User: What surface of the target does this minibinder cover? The target is an Rrf2 family transcriptional regulator from Planctomycetota.

Target sequence: MLALTKKTGYGLIAMTHLARLQAGQVASAREVAGRYNIPTSLLMNVLKELAAAGYVESLRGPHGGYRLAVDPGQVTLADLITALEGPIRLAECVAGDQGASDDQPCRLLESCPIAEPVHRVHRRLSDFLRTVTLAEIVAPAEAGTKD

Starting binder: DDEEEEEERERRRRRRRAREAFREILENIFAKAERIFSRTGGGEGVALFRILAKALVQALEAL

In silico complex, binder last:
């Protein structure tokens, strides 16, 4: 099944925080961790992984920190989940295949009678996750509702 | 006694900030999911929504 950990939750919180910064501003890992009660070492790992994927950049120096390296409208929820959790999977058995490491020649997958329904659900969910942008995640609720 | 209550209150405030931030994120994701999966119709749209919701709520509960 789609398995998300607290890394994804904290990663989305961090990306949203960085996306709301004013132009030219950065936020340190300690600042973000303190604001949201995120263990600092976990947040530093999250930011390191996001930086490795190209979604954030670190700036050195006494006024350094992190900021987005990409336009929020051009990074998706699927991108962020993949960066933090690895390829998106719905099943952990040998039949699981999320396409990111798709050179796996699983003959069992093609001969398994339940593999096609699993792949269809995986494709539909992955397609949805690729449509959700960070910009949409960051946007205030348009209806003005708090609930 | 009062110090323990203040510390507990402060811990609640910090967890509340993370949960509120993530809840806003989930609301935006779920709004889009509802629009797209309701067009799918019938049982498939409901099943996809439930799978997505379970994963996201599990992530929220881990915070």
């Amino acid at each position: 099944m789609l398995a998300l950990t607290k890394k994804t939750g904290y990663g989305l919180i961090a990306m949203t925080h960085l996306a709301r910064l004013q132009a030219g501003q950065v936020a340190s890992a300690r600042e973000v961790a303190g604001r949201y009660n995120i263990p600092t070492s976990l947040l530093m790992n999250v930011l390191k992984e996001l930086a490795a994927a190209g979604y954030v950049e670190s700036l050195r120096g006494p006024h350094g920190g992190y900021r987005l390296a990409v336009d929020p409208g051009q990074v998706t929820l699927a991108d962020l989940i993949t960066a933090l959790e690895g390829p998106i999977r719905l099943a952990e058995c040998v039949a699981g295949d999320q396409g990111a490491s798709d050179d796996q020649p699983c003959r069992l997958l093609e001969s398994c009678p339940i593999a096609e329904p699993v792949h269809r659900v995986h494709r539909r969910l992955s397609d949805f996750l690729r449509t959700v942008t960070l910009a949409e995640i960051v946007a205030p609720a348009e209806a003005g509702t708090k609930d | 006694d009062d110090e323990e209550e203040e510390e507990e209150r402060e811990r609640r405030r910090r967890r509340r900030r993370a949960r509120e931030a993530f809840r806003e994120i989930l609301e935006n994701i779920f709004a889009k999911a509802e629009r797209i999966f309701s067009r799918t119709g019938g049982g498939e749209g409901v099943a996809l929504f439930r799978i997505l919701a379970k994963a996201l709520v599990q992530a929220l509960e881990a915070l």

Advisor: The binder's two helices cover a largely hydrophobic surface that includes the target's L4, L12, I13, Y36, L125, F128 and I137, bordered by the charged R35, R120, R124 and E136. All structures and outcomes here are computed, so real binding may differ.

Each candidate is compared with the template, the best design so far. Mutated positions are the binder's; residues written like F128 are the target's unless assigned to the binder.

User: Categorise R to Q at position 14 with A to L at position 21. The arginine rests on N37, the alanine on I13 and Y36.

Advisor: Affinity-enhancing, as predicted, so this becomes the template. The glutamine hydrogen-bonds to the backbone of G34 and lies against R35 and N37, while the leucine additionally reaches T16. Shedding positive charge near R35 and filling hydrophobic space could both help.

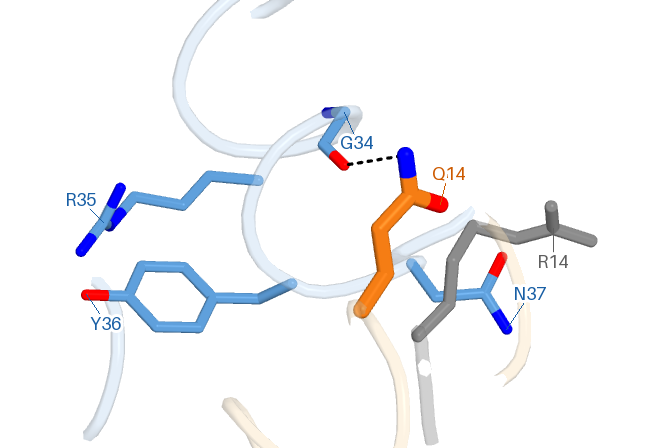
R to Q at position 14 beside the target's G34, R35 and N37, with the old side chain gray, the new orange and target residues blue. The close-ups each come from a single predicted structure, whose polar contacts are dashed; the description keeps to bonds found in a majority of the models.

User: Tag Q to L at position 14 with E to Q at position 44: better, worse or tie? The glutamine bonds to G34, and the glutamate forms salt bridges with R120 and R124.

Advisor: Worse, in the prediction. The leucine touches only N37, and position 44 keeps just a hydrogen bond to R124. Both mutations give up polar interactions, so either could be responsible.

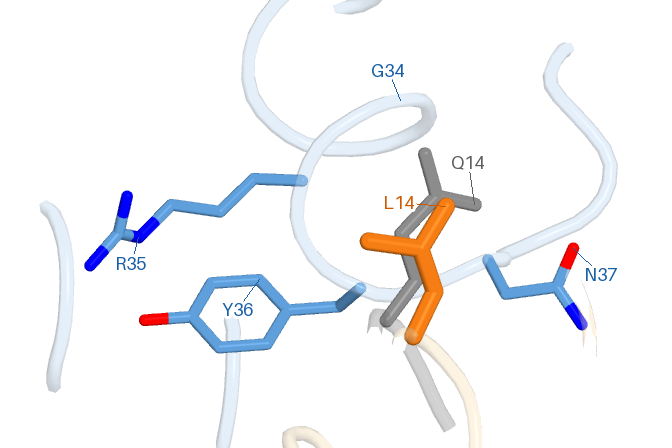
Q to L at position 14 near the target's G34, R35 and N37.

User: Would you expect A to L at position 18 with L to V at position 21 to help engagement? The alanine touches Y36; the leucine touches I13, T16 and Y36.

Advisor: No, predicted engagement is about the same, and the template stays. The new leucine adds I13, and the valine keeps its predecessor's partners. This hydrophobic patch may tolerate some redistribution of bulk.

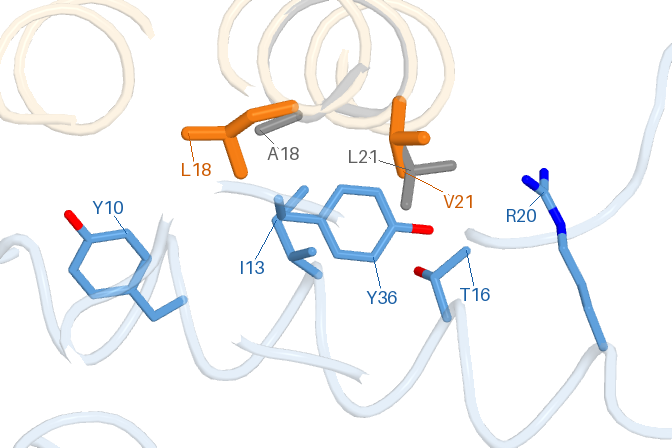
A to L at position 18 and L to V at position 21 near the target's I13, T16 and Y36.

User: Should Q to L at position 14 with F to Y at position 37 go into affinity maturation? The glutamine bonds to G34, and the phenylalanine lies on F128.

Advisor: No; the pair is predicted to undermine binding. The leucine touches R35 and N37, but its side chain cannot hydrogen-bond, and the tyrosine finds no lasting partner. Both candidates with leucine at 14 fall behind, suggesting that the G34 bond matters, though neither isolates it.

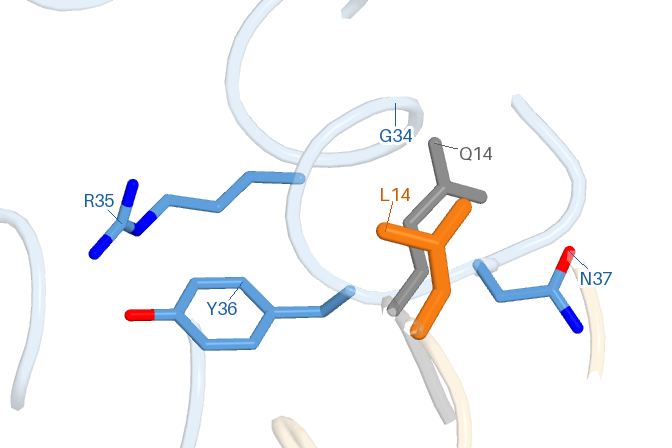
Q to L at position 14 alongside the target's G34, R35 and N37.

User: Categorise F to G at position 37 with L to Y at position 52. Both old residues contact F128, and the leucine also meets L125.

Advisor: Affinity-reducing, by the prediction. The glycine loses contact, and the tyrosine lies against L2 and L4 instead. The binder's F49 moves onto L77, F128 and L129, but apparently cannot make up for the disrupted packing.

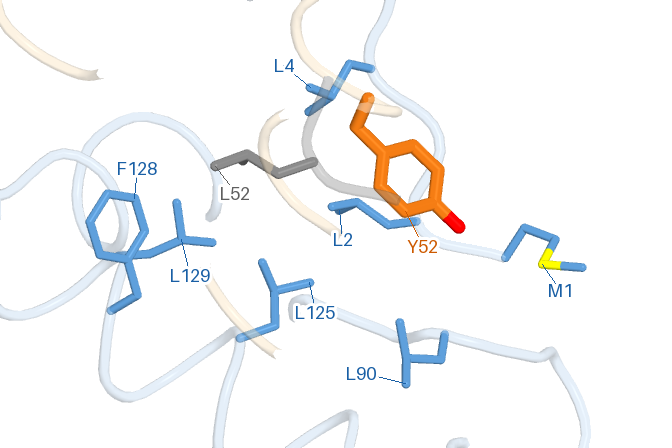
L to Y at position 52 among the target's L2, L4, L125 and F128.

User: How would you tag K to Y at position 32 with A to P at position 55? The lysine lies on F128, hydrogen-bonds to the T131 backbone and salt-bridges E136. The alanine touches L2 and L4.

Advisor: Worse, as modelled. The tyrosine rests on F128, V132 and E136 without either polar link. The proline keeps the alanine's contacts but may strain the second helix.

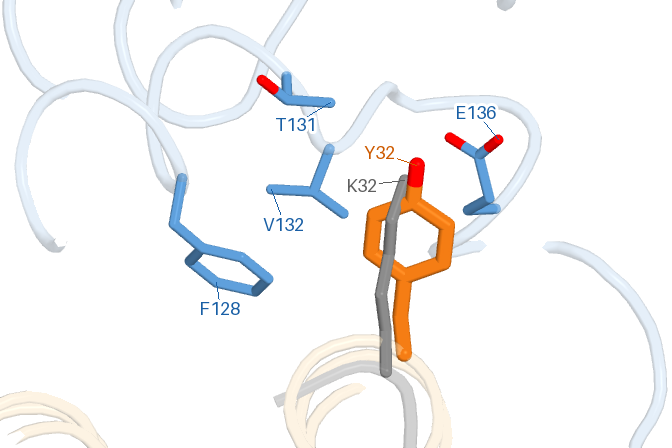
K to Y at position 32 beside the target's F128, T131 and E136.

User: Would L to F at position 21 with E to P at position 24 help engagement? The leucine sits against I13, T16 and Y36, and the glutamate pairs with R20.

Advisor: No, it should hinder engagement severely. The prediction finds no reliable placement for the binder, so new contacts are unknown. Proline could break the first helix, and the ring could be too bulky.

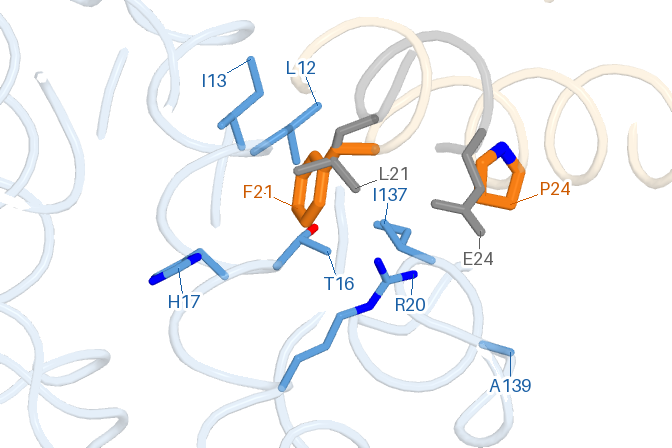
L to F at position 21 and E to P at position 24, overlaid on the template's pose near the target's I13, T16 and R20.

User: Should F to Y at position 22 with A to F at position 59 go forward? The phenylalanine contacts G9, L12 and I13, while the alanine grazes T5.

Advisor: Yes; the predicted boost to binding is large, and this becomes the template. The ring at 59 spreads across K6, G9, Y10 and I13, plausibly exploiting the room left by glycine's missing side chain. The tyrosine touches only I13, and the binder's I25 gains I13 and T16. The two mutations' shares cannot be separated.

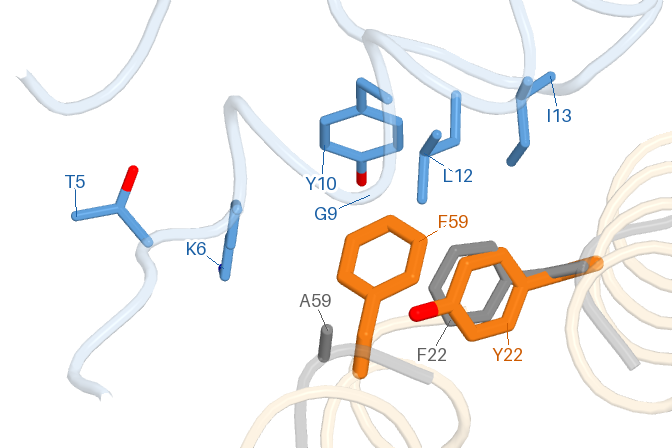
F to Y at position 22 and A to F at position 59 around the target's K6, G9, Y10 and I13.

User: Categorise Y to I at position 22 with I to T at position 36. The tyrosine touches I13, the isoleucine F128.

Advisor: Strongly affinity-reducing, in the model. The new isoleucine meets G9 and I13, while the binder's F59 shifts from K6 and Y10 toward L4 and T8. Threonine still touches F128, but with less hydrophobic surface. Either effect could contribute.

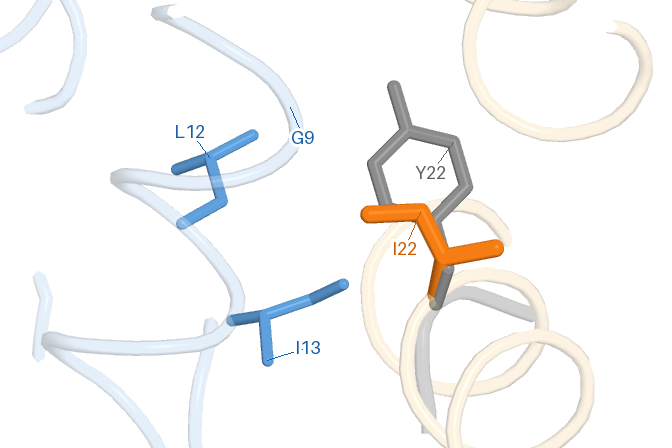
Y to I at position 22 near the target's G9, L12 and I13.

User: What tag fits A to G at position 18 with R to Q at position 19? The alanine rests on Y36; the arginine has no regular partner.

Advisor: Worse, as computed. The glycine only brushes I13 and Y36, and the glutamine also lacks a partner. Losing the methyl group probably costs both packing and helix stability.

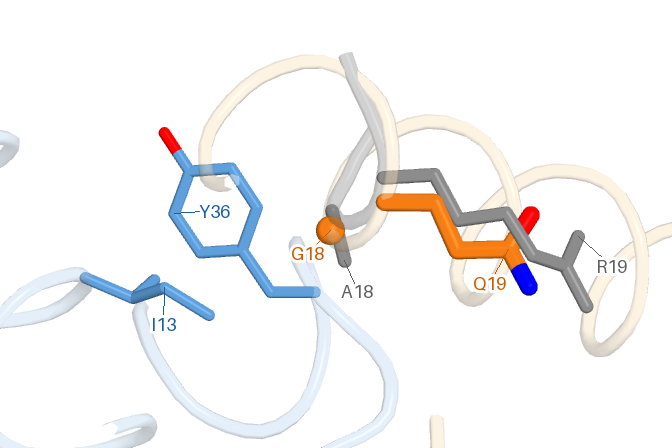
A to G at position 18 and R to Q at position 19, with the target's I13 and Y36.

User: Would you expect R to E at position 17 with I to K at position 29 to help? The arginine lies on R35 and Y36, bonding to the R35 backbone despite their like charges. The isoleucine contacts L77, F128 and I137.

Advisor: No, it should greatly hinder engagement, with no convincing complex predicted. Burying lysine among hydrophobic residues is a likely cause, though the arginine's bond is removed too.

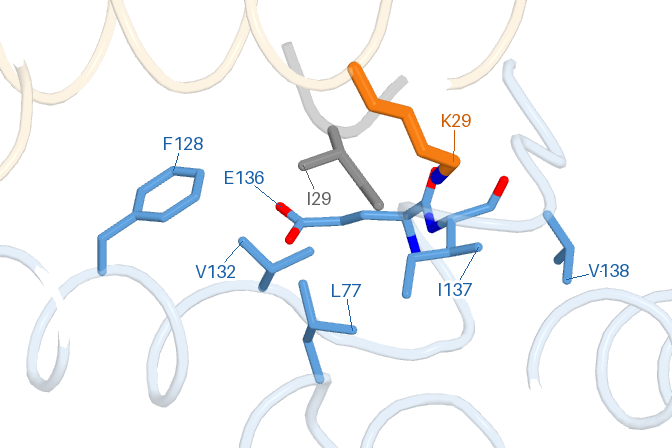
I to K at position 29, overlaid on the template's pose near the target's L77, F128 and I137.

User: Should Y to F at position 22 with L to F at position 48 enter maturation? The tyrosine touches I13; the leucine touches V121, R124 and L125.

Advisor: No; predicted binding suffers badly. Position 22 regains G9 and L12, while the ring at 48 trades V121 for F128, and the binder's I25 and L63 lose I13. Crowding is possible, but these contacts hardly explain so large a drop.

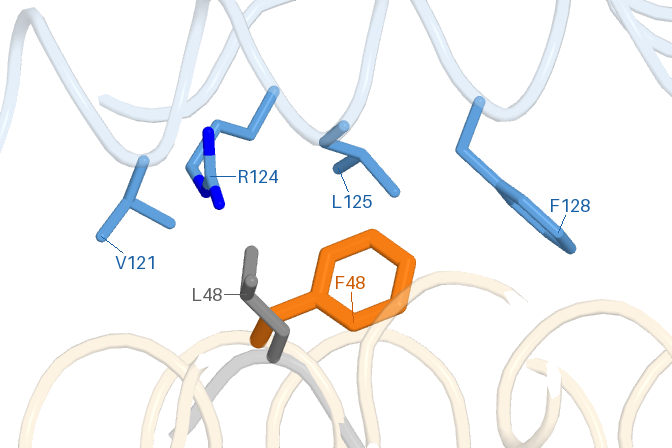
L to F at position 48 among the target's V121, R124, L125 and F128.

User: Categorise N to P at position 28 with A to G at position 33. The asparagine hydrogen-bonds to the backbones of E136 and I137, and the alanine sits on F128.

Advisor: The prediction is affinity-reducing. The proline touches E136 and I137 without those bonds, the glycine scarcely reaches F128, and the binder's K32 loses packing against T131 and E136. Both new residues can destabilise a helix.

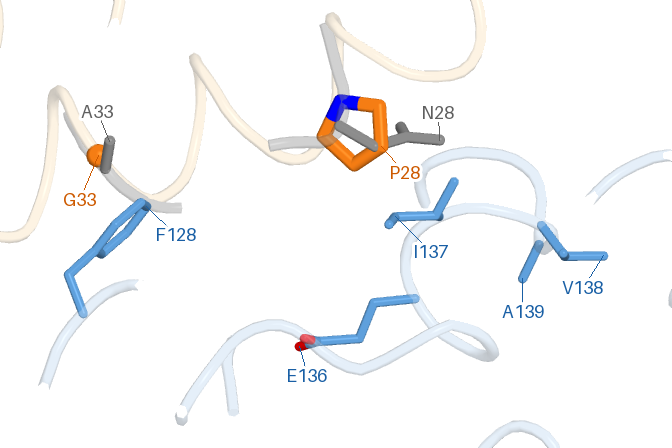
N to P at position 28 and A to G at position 33 near the target's F128, E136 and I137.

User: Tag I to S at position 25 with I to W at position 36. The first isoleucine nestles among L12, I13, T16 and I137; the second touches F128.

Advisor: Far worse, in the prediction. The serine keeps L12 and hydrogen-bonds to T16, probably a poor exchange for the lost hydrophobic packing. The tryptophan lies on D127 and F128, and the binder's E44 loses its salt bridge to R120.

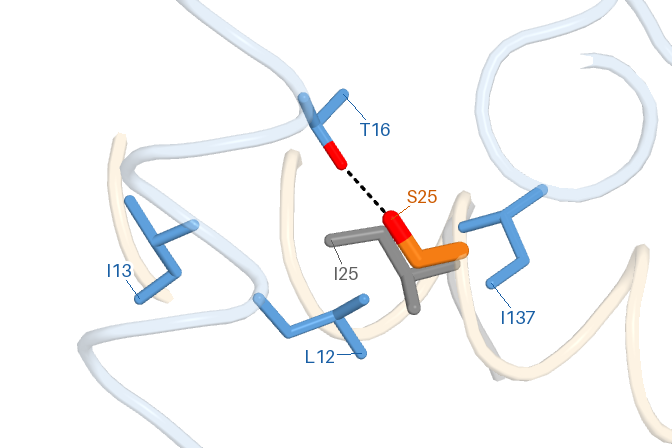
I to S at position 25 among the target's L12, I13, T16 and I137.

User: Would K to M at position 54 with F to Y at position 59 help engagement? The lysine has no persistent contact, and the phenylalanine covers K6, G9, Y10 and I13.

Advisor: No, it is expected to hinder engagement. The methionine finds no partner either. The tyrosine keeps only K6 and G9, and the binder's L63 also leaves Y10 and I13, suggesting that the hydroxyl fits poorly here.

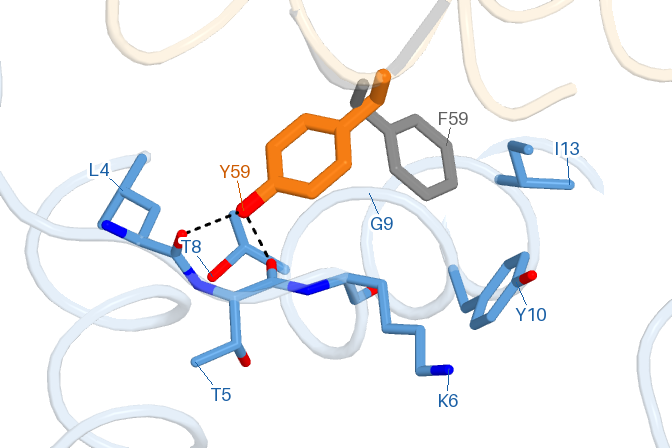
F to Y at position 59 near the target's K6, G9, Y10 and I13.

User: Should N to P at position 28 with A to M at position 55 go forward? The asparagine bonds to E136 and I137; the alanine touches L2 and L4.

Advisor: Optional; predicted binding is about unchanged, so the template stays. The proline again forfeits the hydrogen bonds, while the methionine adds L129 and a backbone-to-backbone bond with L4. A gain may offset a loss, or the proline may cost little and the glycine at 33 explain the earlier decline.

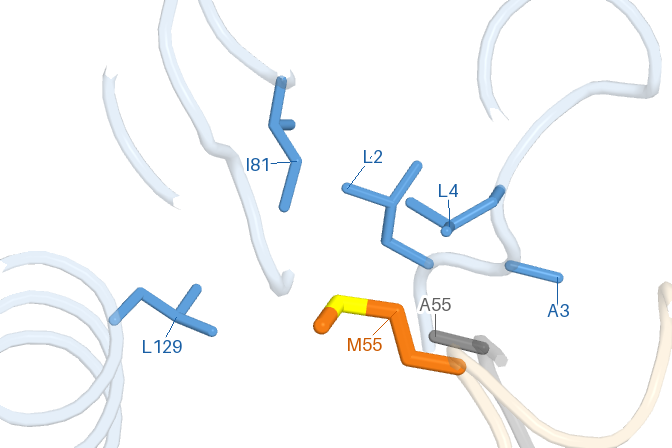
A to M at position 55 beside the target's L2, L4 and L129.

User: Categorise L to E at position 21 with A to R at position 62. The leucine contacts I13, T16 and Y36, and the alanine contacts K6.

Advisor: Strongly affinity-reducing, as modelled. The glutamate forms a salt bridge with R20 but loses T16 and puts charge against I13 and Y36, which is probably costly. The arginine makes no stable contact and may be repelled by K6.

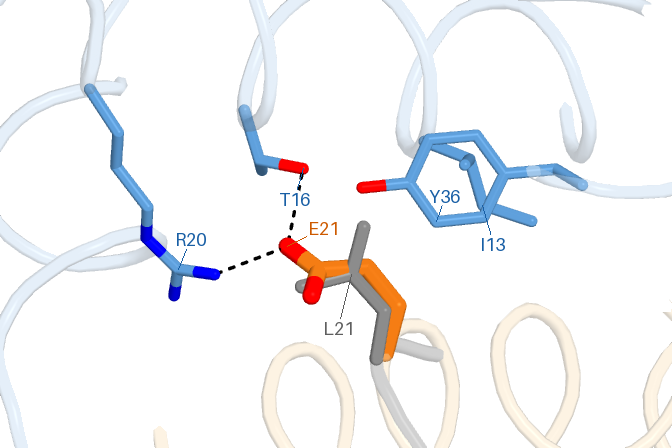
L to E at position 21 near the target's I13, T16, R20 and Y36.

User: Which tag suits T to S at position 40 with L to A at position 52? The threonine skims R124, and the leucine rests on F128.

Advisor: Far worse, as computed. The serine still skims R124, but the alanine loses F128 and only grazes L125. A gap in the hydrophobic interface is the likelier cause.

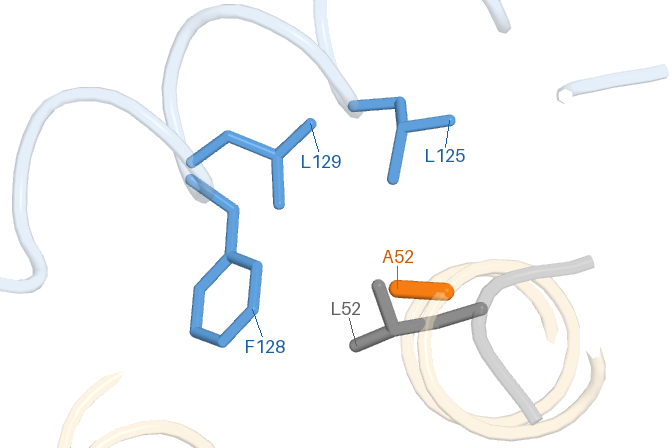
L to A at position 52 near the target's L125, F128 and L129.

User: Would you expect A to S at position 18 with A to R at position 55 to help? The first alanine touches Y36, the second L2 and L4.

Advisor: No, the prediction is that it hinders engagement. The serine hydrogen-bonds to the Y36 backbone, and the arginine to the L2 backbone while touching M1 and L4. Those bonds may not repay the cost of placing polar groups on hydrophobic surfaces.

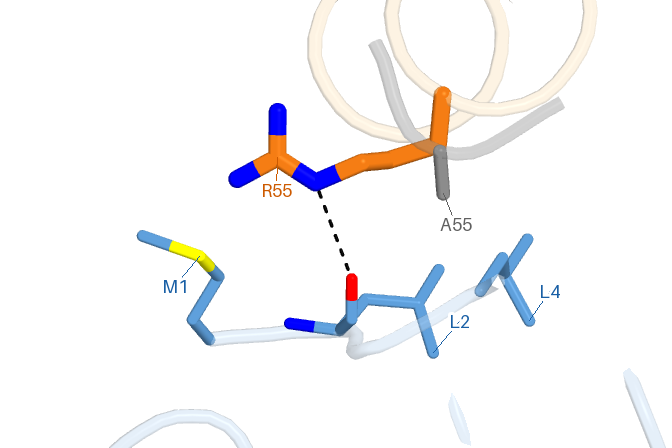
A to R at position 55 beside the target's M1, L2 and L4.

User: Which design is best overall?

Advisor: The template carrying R to Q at position 14, A to L at position 21, F to Y at position 22 and A to F at position 59. Its interface is confidently modelled, and it is predicted to bind far better than the start.

Final binder: DDEEEEEERERRRQRRRARELYREILENIFAKAERIFSRTGGGEGVALFRILAKALVQFLEAL

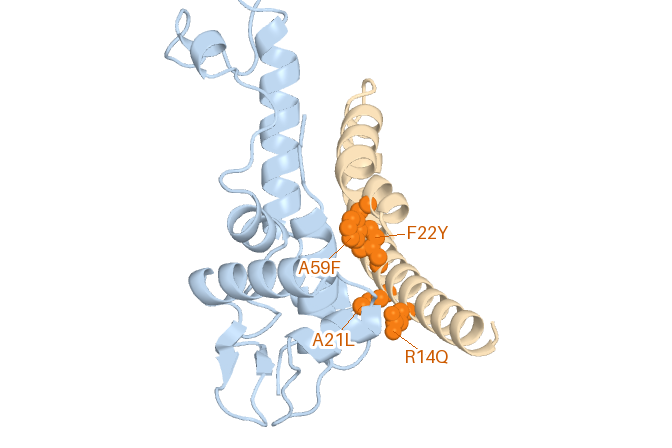
The final complex, with the target pale blue, the binder pale orange and side chains that differ from the start as orange spheres.

User: What does this target want from a binder?

Advisor: Mutations came in pairs, so individual preferences are inferences, but the predictions favor well-fitted hydrophobic side chains at the centre. Around I13, that means leucine or possibly valine at binder position 21, isoleucine at 25, and phenylalanine at 59, probably alongside tyrosine at 22. Around L125 and F128, they favor isoleucine at 29 and 36, phenylalanine at 37, and leucine at 48 and 52. Positions 18 and 55 suit alanine, with leucine and methionine respectively seeming tolerable.

At the rim, they favor specific polar partners: glutamine at 14 for the G34 backbone, lysine at 32 for T131 and E136, and glutamate at 44 for R120 and R124.

They disfavor charged or polar groups on the hydrophobic patches, even with a new hydrogen bond or salt bridge, as well as shrinking the leucine at 52, putting rings at 48 or 52, and introducing glycine or, in most cases, proline into the helices.